# Shaping a helical minibinder against CecR

The starting design is a 72-residue minibinder whose two helices lie against a mostly helical surface of CecR, a transcriptional regulator from Enterobacteriaceae. The structures and binding effects described here all come from computation, and none is an experimental result.

Target sequence: AQPQPDRAAIRELILRACKNMIKLLTQDDTVNLSKFISREQLSPTAAYHLVHEQVISPLHSHLTRLIAAWTGCDANDTRMILHTHALIGEILAFRLGKETILLRTGWTAFDEEKTELINQGLSQRSL

Starting binder: MKKKKKRKKKALRIAAELVKKMLKFFEDELASFEAVSEHYNEEFKEQEKSLKKHIKILKKLLKILEEEIEEE

Predicted starting complex, target first:
Amino acid sequence: AQPQPDRAAIRELILRACKNMIKLLTQDDTVNLSKFISREQLSPTAAYHLVHEQVISPLHSHLTRLIAAWTGCDANDTRMILHTHALIGEILAFRLGKETILLRTGWTAFDEEKTELINQGLSQRSL
Amino acid sequence: MKKKKKRKKKALRIAAELVKKMLKFFEDELASFEAVSEHYNEEFKEQEKSLKKHIKILKKLLKILEEEIEEE
């Protein structure tokens, strides 16, 4: 028999990955990292290509394999890659627009409960 | 020290911080996969092996970056 992965387990893995990424990107000590990544997206250098190969691409590929398993598609399908890219973009918006969200919500910081609320919204939109 | 060399050392520190954060992310992902291992097929096992392999690569990369920073 060729058992298929449990869809609930796949969904849980995706939600945990997104939660971990939200926590990673909203940490206070990521200012210099965010500036570097943003600058490299506009004018890529050889340094960005190394970061892409060893960090960005493996992260992107990992999430794409989960999304593809969830949707029942090939992980190399461009639509799955684009879906993953959009999901990462939603998460990055909370880093890049952090001050705006804090002011609009009245939150003083992103804690565990707020991270879960963000993740719930991502799940509703992307899964 | 020339300005270009100071910029290179700053870039190395930023790269090391990125690798540290991504190593933590992938370690958390591996823990998540191990928590559900009883429910998955060969594709999940291959993705888990890929995570383990990449964690080893990032640990080696981090060590190299930290040594380069200290040698300057």

The binder's first helix supplies most of the nonpolar contact. I14, L18, M22 and F26 cover a strip running from target L33 and F36 to P58 and L59, while F25 rests against target A17, N20, M21 and L59. Binder K21 forms a salt bridge with target D29. On the second helix, F44 covers target P5, I10 and L13. Both helices meet at target H62, which is surrounded by binder E29, F33, Q47 and L51.

Every swap is in the binder. Each round is built on, and compared with, the best design so far, called the working design.

## Round 1: F26N and E29S

With F26N and E29S, the modelled interface deteriorates. Binder F26 lies against target P58 and L59, whereas asparagine finds no lasting partner. Binder E29 hydrogen-bonds to target H62 and the backbone of A17, but the shorter serine only grazes H62. Either loss could explain the result, and the starting design stays.

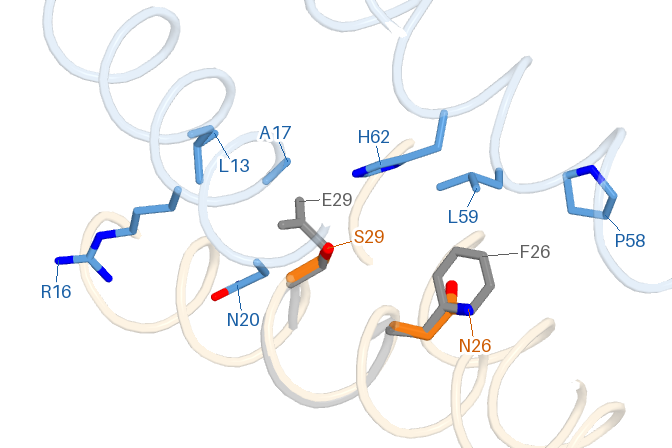
E29S and F26N near target A17, P58, L59 and H62, with old side chains in gray, new ones in orange and target residues in blue. The close-ups each come from a single predicted structure, whose polar contacts are dashed; some don't hold up in repeat predictions, and the text doesn't count them.

## Round 2: F26R and D28I

F26R and D28I bring a large predicted loss and are discarded. The variant cannot be placed on the target with confidence, so its contacts are unknown. Binder D28 only brushes target N20, which makes the exchange of a well-packed ring for charged arginine at 26 the likelier cause.

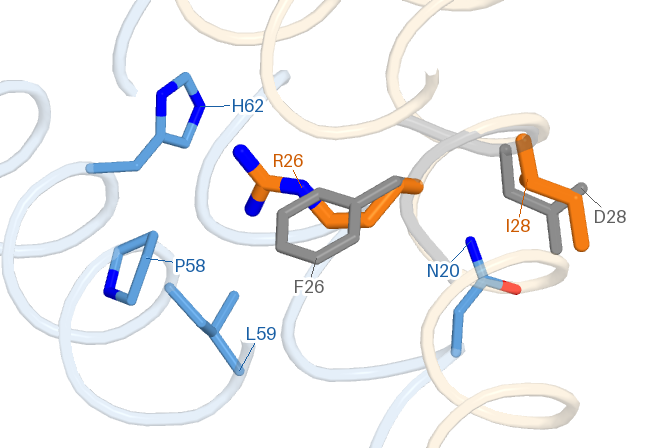
F26R and D28I with target N20, P58, L59 and H62.

## Round 3: F25I and E46Y

The variant carrying F25I and E46Y is a poorer predicted binder. Isoleucine at 25 touches target L24 but gives up the ring's contacts with A17, N20, M21 and L59, and binder Q47 and H54 lose their hydrogen bonds to the target backbone. Tyrosine at 46 gains contact with target R65, apparently too little to compensate. Neither swap is kept.

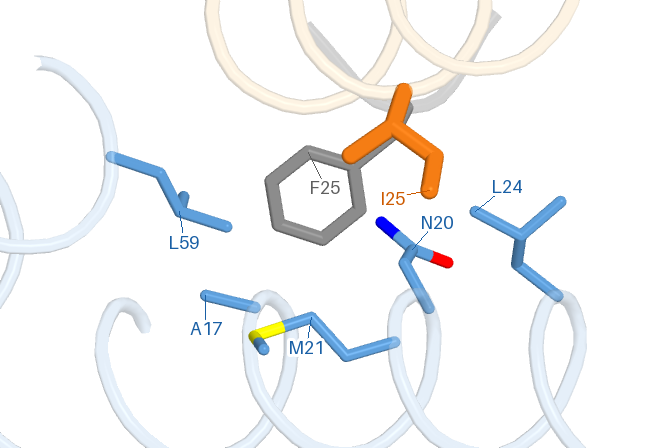
F25I among target A17, N20, M21, L24 and L59.

## Round 4: F25W and A35E

F25W together with A35E is expected to help. Tryptophan keeps the phenylalanine's contacts and extends to target H62 and L63. Its ring NH also supplies something phenylalanine lacks, a hydrogen bond to the backbone of target A17. At 35, alanine hardly reaches target R16, while glutamate forms a salt bridge with it. Both swaps may contribute, and both enter the working design.

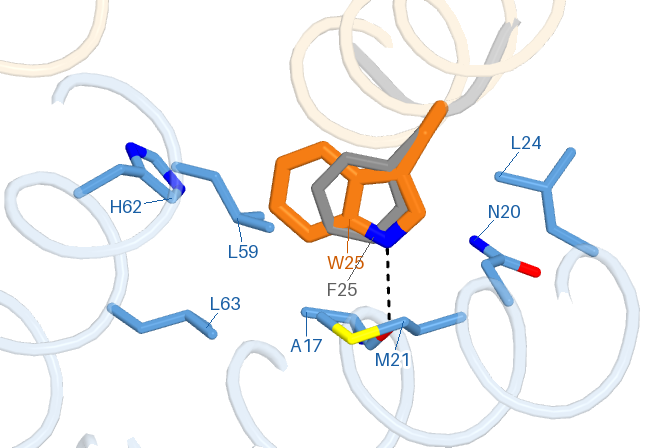
F25W with target A17, N20, M21, L59, H62 and L63.

## Round 5: L18D and F26Y

L18D and F26Y are predicted to be severely damaging. Aspartate at 18 leaves target V51 and sits against L33 and F36, nonpolar neighbours that offer its charge no partner. Tyrosine at 26 hydrogen-bonds to the backbone of target V55 and L59 but loses P58, and binder I14, M22 and W25 also shed contacts. The misplaced charge is a plausible cause, though the tyrosine may share the blame. Both are dropped.

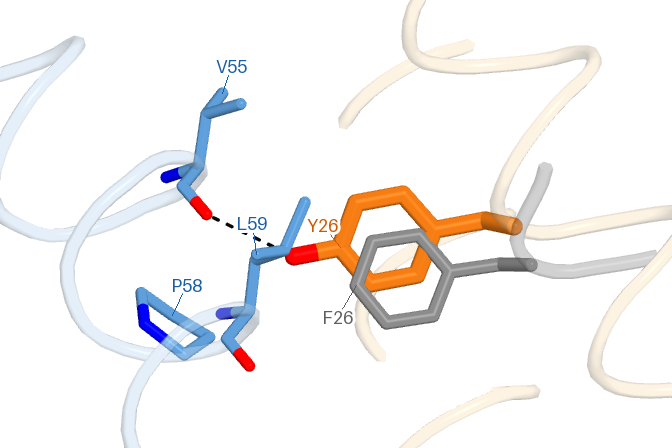
F26Y beside target V55, P58 and L59.

## Round 6: R7K and W25F

R7K and W25F give a predicted loss, so the working design stands. Neither arginine nor lysine at 7 holds a lasting contact. Phenylalanine at 25 forfeits target H62, L63 and the hydrogen bond to A17. Since binder E35 is still present, this suggests that tryptophan matters in its own right.

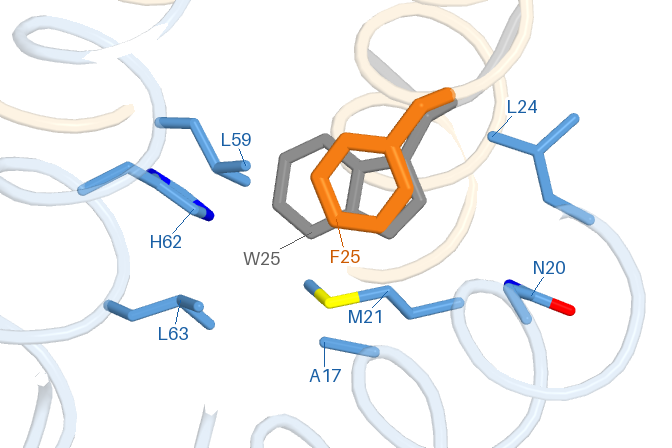
W25F with target A17, N20, M21, L59, H62 and L63.

## Round 7: I14Y and L51M

The pair I14Y and L51M is expected to hurt and is set aside. Tyrosine at 14 keeps target F36 but trades nonpolar L33 for polar N32, perhaps a less favourable fit. Methionine at 51 lies against target H62 just as leucine does, so the contacts reveal little about its share.

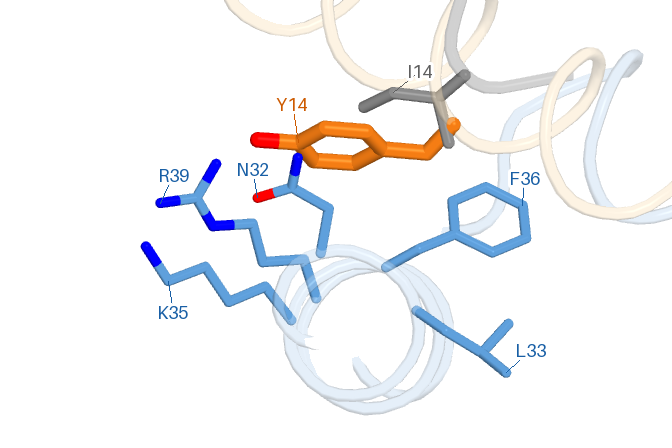
I14Y near target N32, L33 and F36.

## Round 8: E29R and L61F

The modelled interface deteriorates under E29R and L61F. Arginine at 29 touches target A17 and H62 but lacks the glutamate's hydrogen bond to H62, and binder Q47 loses its bonds to that residue too. Phenylalanine at 61 adds target L50 to the existing Q54 contact. The disturbance around H62 may outweigh that addition, and neither swap is retained.

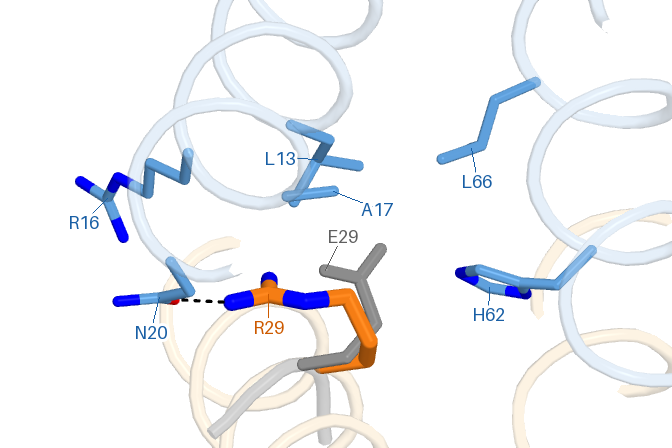
E29R with target R16, A17, N20 and H62.

## Round 9: L18I and S32D

L18I and S32D are predicted to be tolerated, without a gain that would change the working design. Isoleucine at 18 exchanges target V51 for F36 while staying on L33. Aspartate at 32 turns a glancing contact with target R16 into a salt bridge, but binder I14 loses target L33 and W25 loses H62, so the effects may cancel.

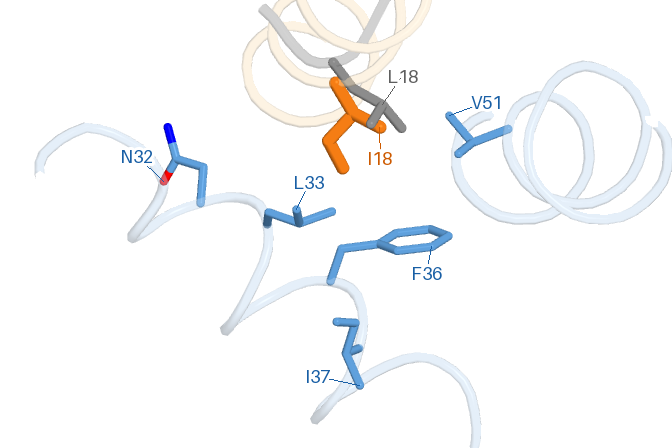
L18I among target L33, F36, I37 and V51.

## Round 10: W25S and S32Q

W25S and S32Q make a far poorer predicted binder, with no reliable placement on the target, and are rejected. Binder S32 has only marginal contact to lose, whereas W25 spans target residues from A17 to L63. Serine is much too small to cover that site, which probably explains the result.

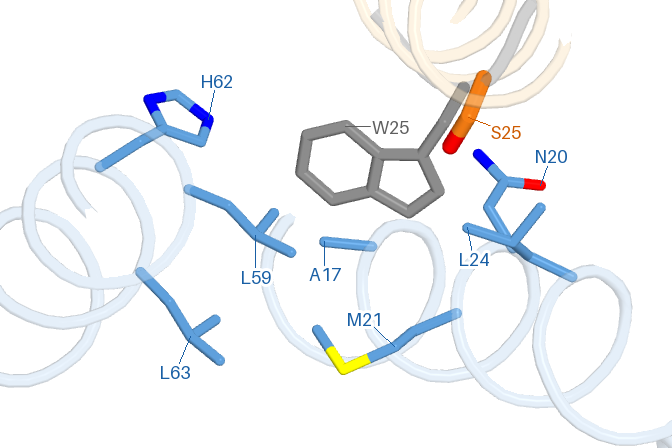
W25S with target A17, N20, M21, L59, H62 and L63.

## Round 11: F44V and L51Q

A predicted loss follows F44V and L51Q, and both are left behind. Valine at 44 keeps target I10 but no longer reaches L13. Glutamine at 51 still touches target H62, though with a polar group in place of leucine's hydrocarbon. Reduced nonpolar coverage at either position could be responsible.

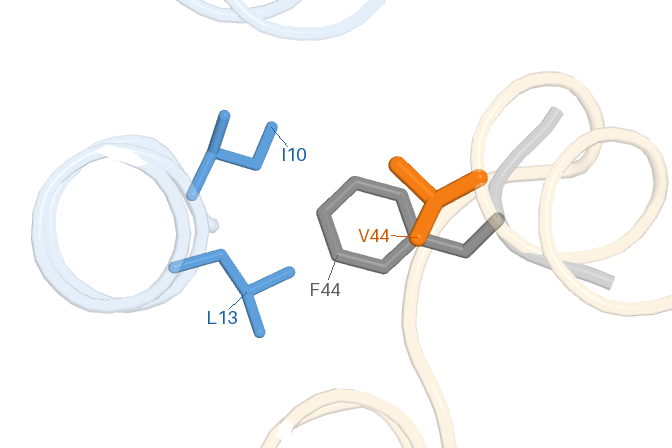
F44V beside target I10 and L13.

## Round 12: A15I and Q47M

With A15I and Q47M, the modelled interface improves. Alanine at 15 makes no lasting contact, while the larger isoleucine reaches target F36 and V51. Methionine at 47 gives up the glutamine's contact and hydrogen bonds with target H62 but stays against R65 and L66, where a flexible nonpolar chain may suit the arginine's stem and the leucine. The credit cannot be divided, and both swaps join the working design.

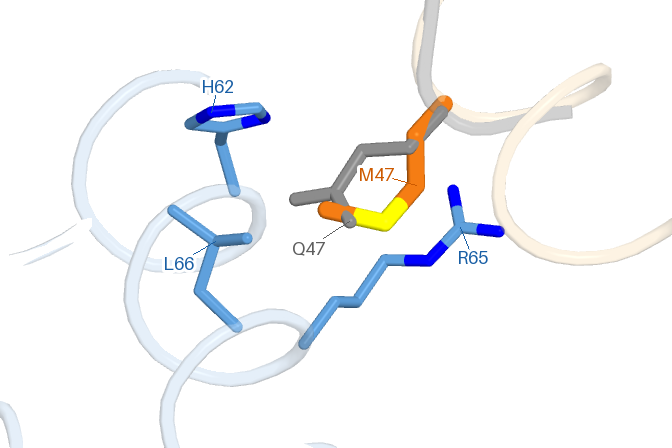
Q47M with target H62, R65 and L66.

## Round 13: N41D and E42P

N41D and E42P leave predicted binding about the same and are not adopted. Binder position 41, in the loop between the helices, only skims the target's N-terminal segment with either side chain. Position 42 has no lasting contact before or after.

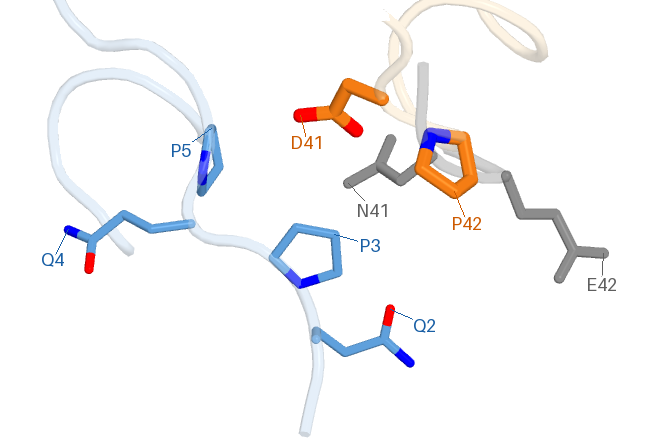
N41D and E42P near target Q2, P3, Q4 and P5.

## Round 14: S32N and N41D

S32N and N41D are predicted to be neutral, so the working design is unchanged. Asparagine at 32 settles against target R16 with no evident benefit, and aspartate at 41 again only brushes the target's N-terminal segment.

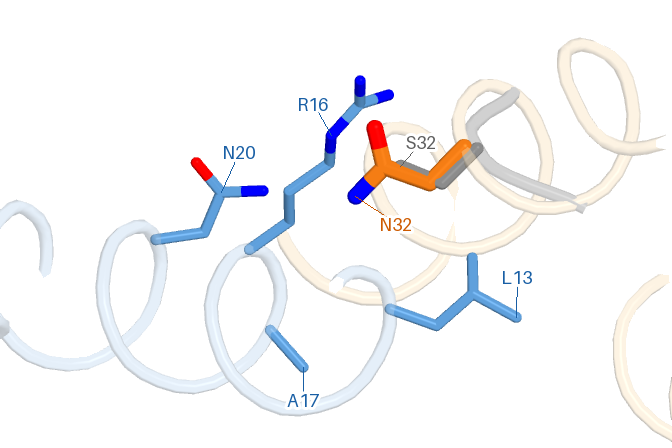
S32N with target L13, R16, A17 and N20.

## Round 15: N41T and K45S

The modelled interface holds steady with N41T and K45S, and neither is carried forward. Threonine at 41 stays at the fringe, near target P3 to P5, and neither lysine nor serine at 45 engages the target.

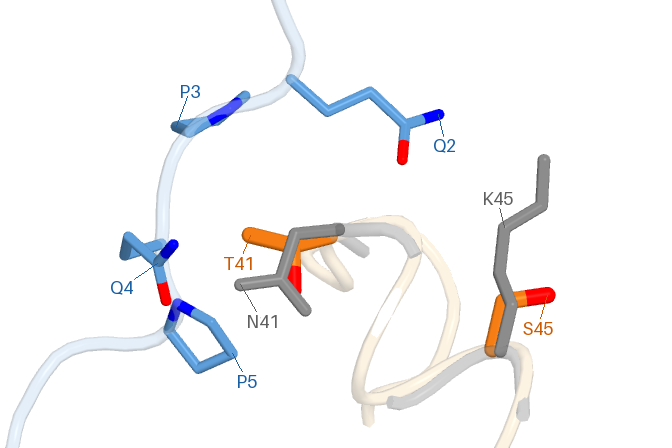
N41T and K45S near target Q2, P3, Q4 and P5.

## Round 16: F44L and L61S

F44L and L61S are predicted to be tolerated but do not displace the working design. Serine at 61 replaces leucine's packing on target Q54 with a hydrogen bond. Leucine at 44 keeps target I10 and loses L13, as valine does in round 11, so that lost contact alone may not explain the earlier result.

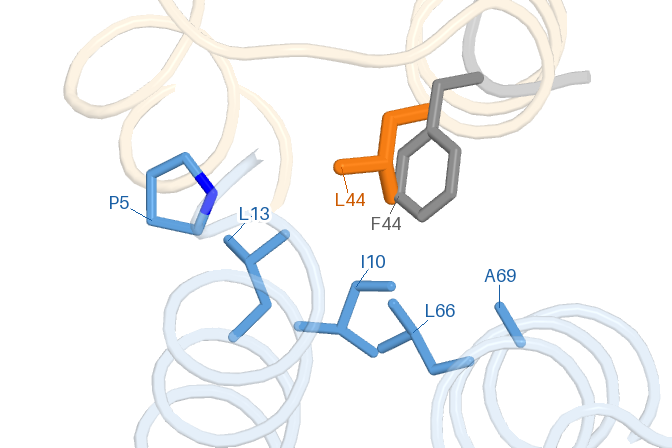
F44L with target P5, I10 and L13.

## Round 17: E17A and D28S

E17A and D28S bring no clear predicted gain or loss and are not kept. Alanine at 17 removes a negative charge near target D29, while serine at 28, like aspartate, hardly touches target N20. Any electrostatic relief may be offset as binder M22 loses target L59 and binder V36 loses target L13.

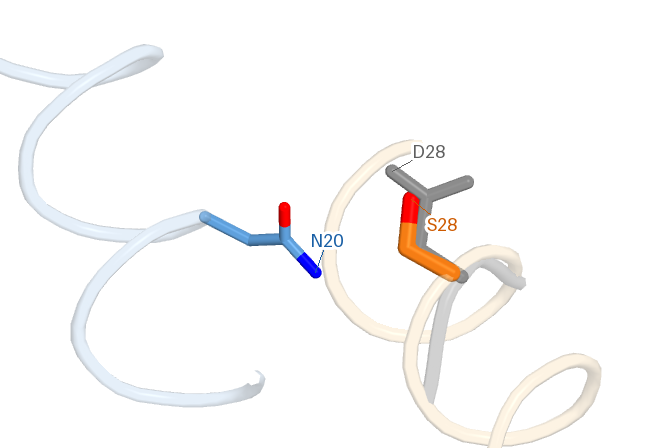
D28S beside target N20.

## The final design

The best design is the one from round 12, carrying A15I, F25W, A35E and Q47M. It is a far better predicted binder than the start, and its interface is modelled with confidence.

Final binder: MKKKKKRKKKALRIIAELVKKMLKWFEDELASFEEVSEHYNEEFKEMEKSLKKHIKILKKLLKILEEEIEEE

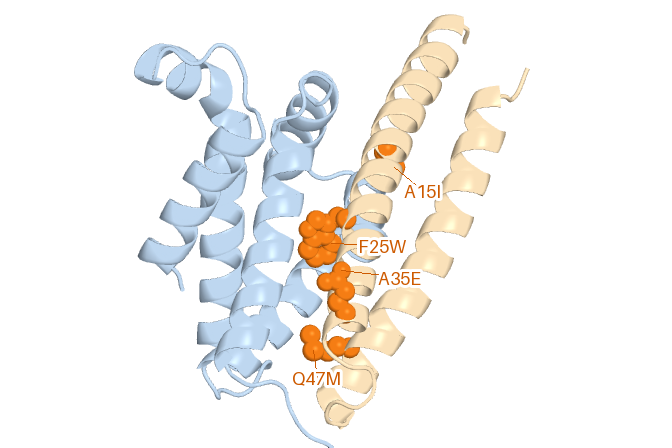
The final complex, with the target in pale blue, the binder in pale orange and side chains that differ from the start as orange spheres.

## What CecR wants from a binder

The predictions favor a large aromatic residue at binder position 25. Tryptophan does best of those tried, covering the site between target A17 and L63 while donating a backbone hydrogen bond. Beside it, they favor phenylalanine at 26, against target P58 and L59, and aliphatic side chains at 14, 15 and 18, against target L33, F36 and V51.

Around target H62, the favored design keeps glutamate at 29 for hydrogen bonding and leucine at 51 for packing. It also places methionine at 47 against target R65 and L66, and glutamate at 35 opposite target R16. Position 44 appears to accept phenylalanine or leucine. Binder K21, M22 and F33 make contacts in both the starting and final designs, but their importance is untested.

The predictions argue against smaller side chains at 25, polar or charged ones at 26, aspartate at 18, and serine or arginine at 29, although each is tried only alongside another swap. Binder positions 41, 42 and 45 lie at or beyond the edge of the interface and appear to offer little.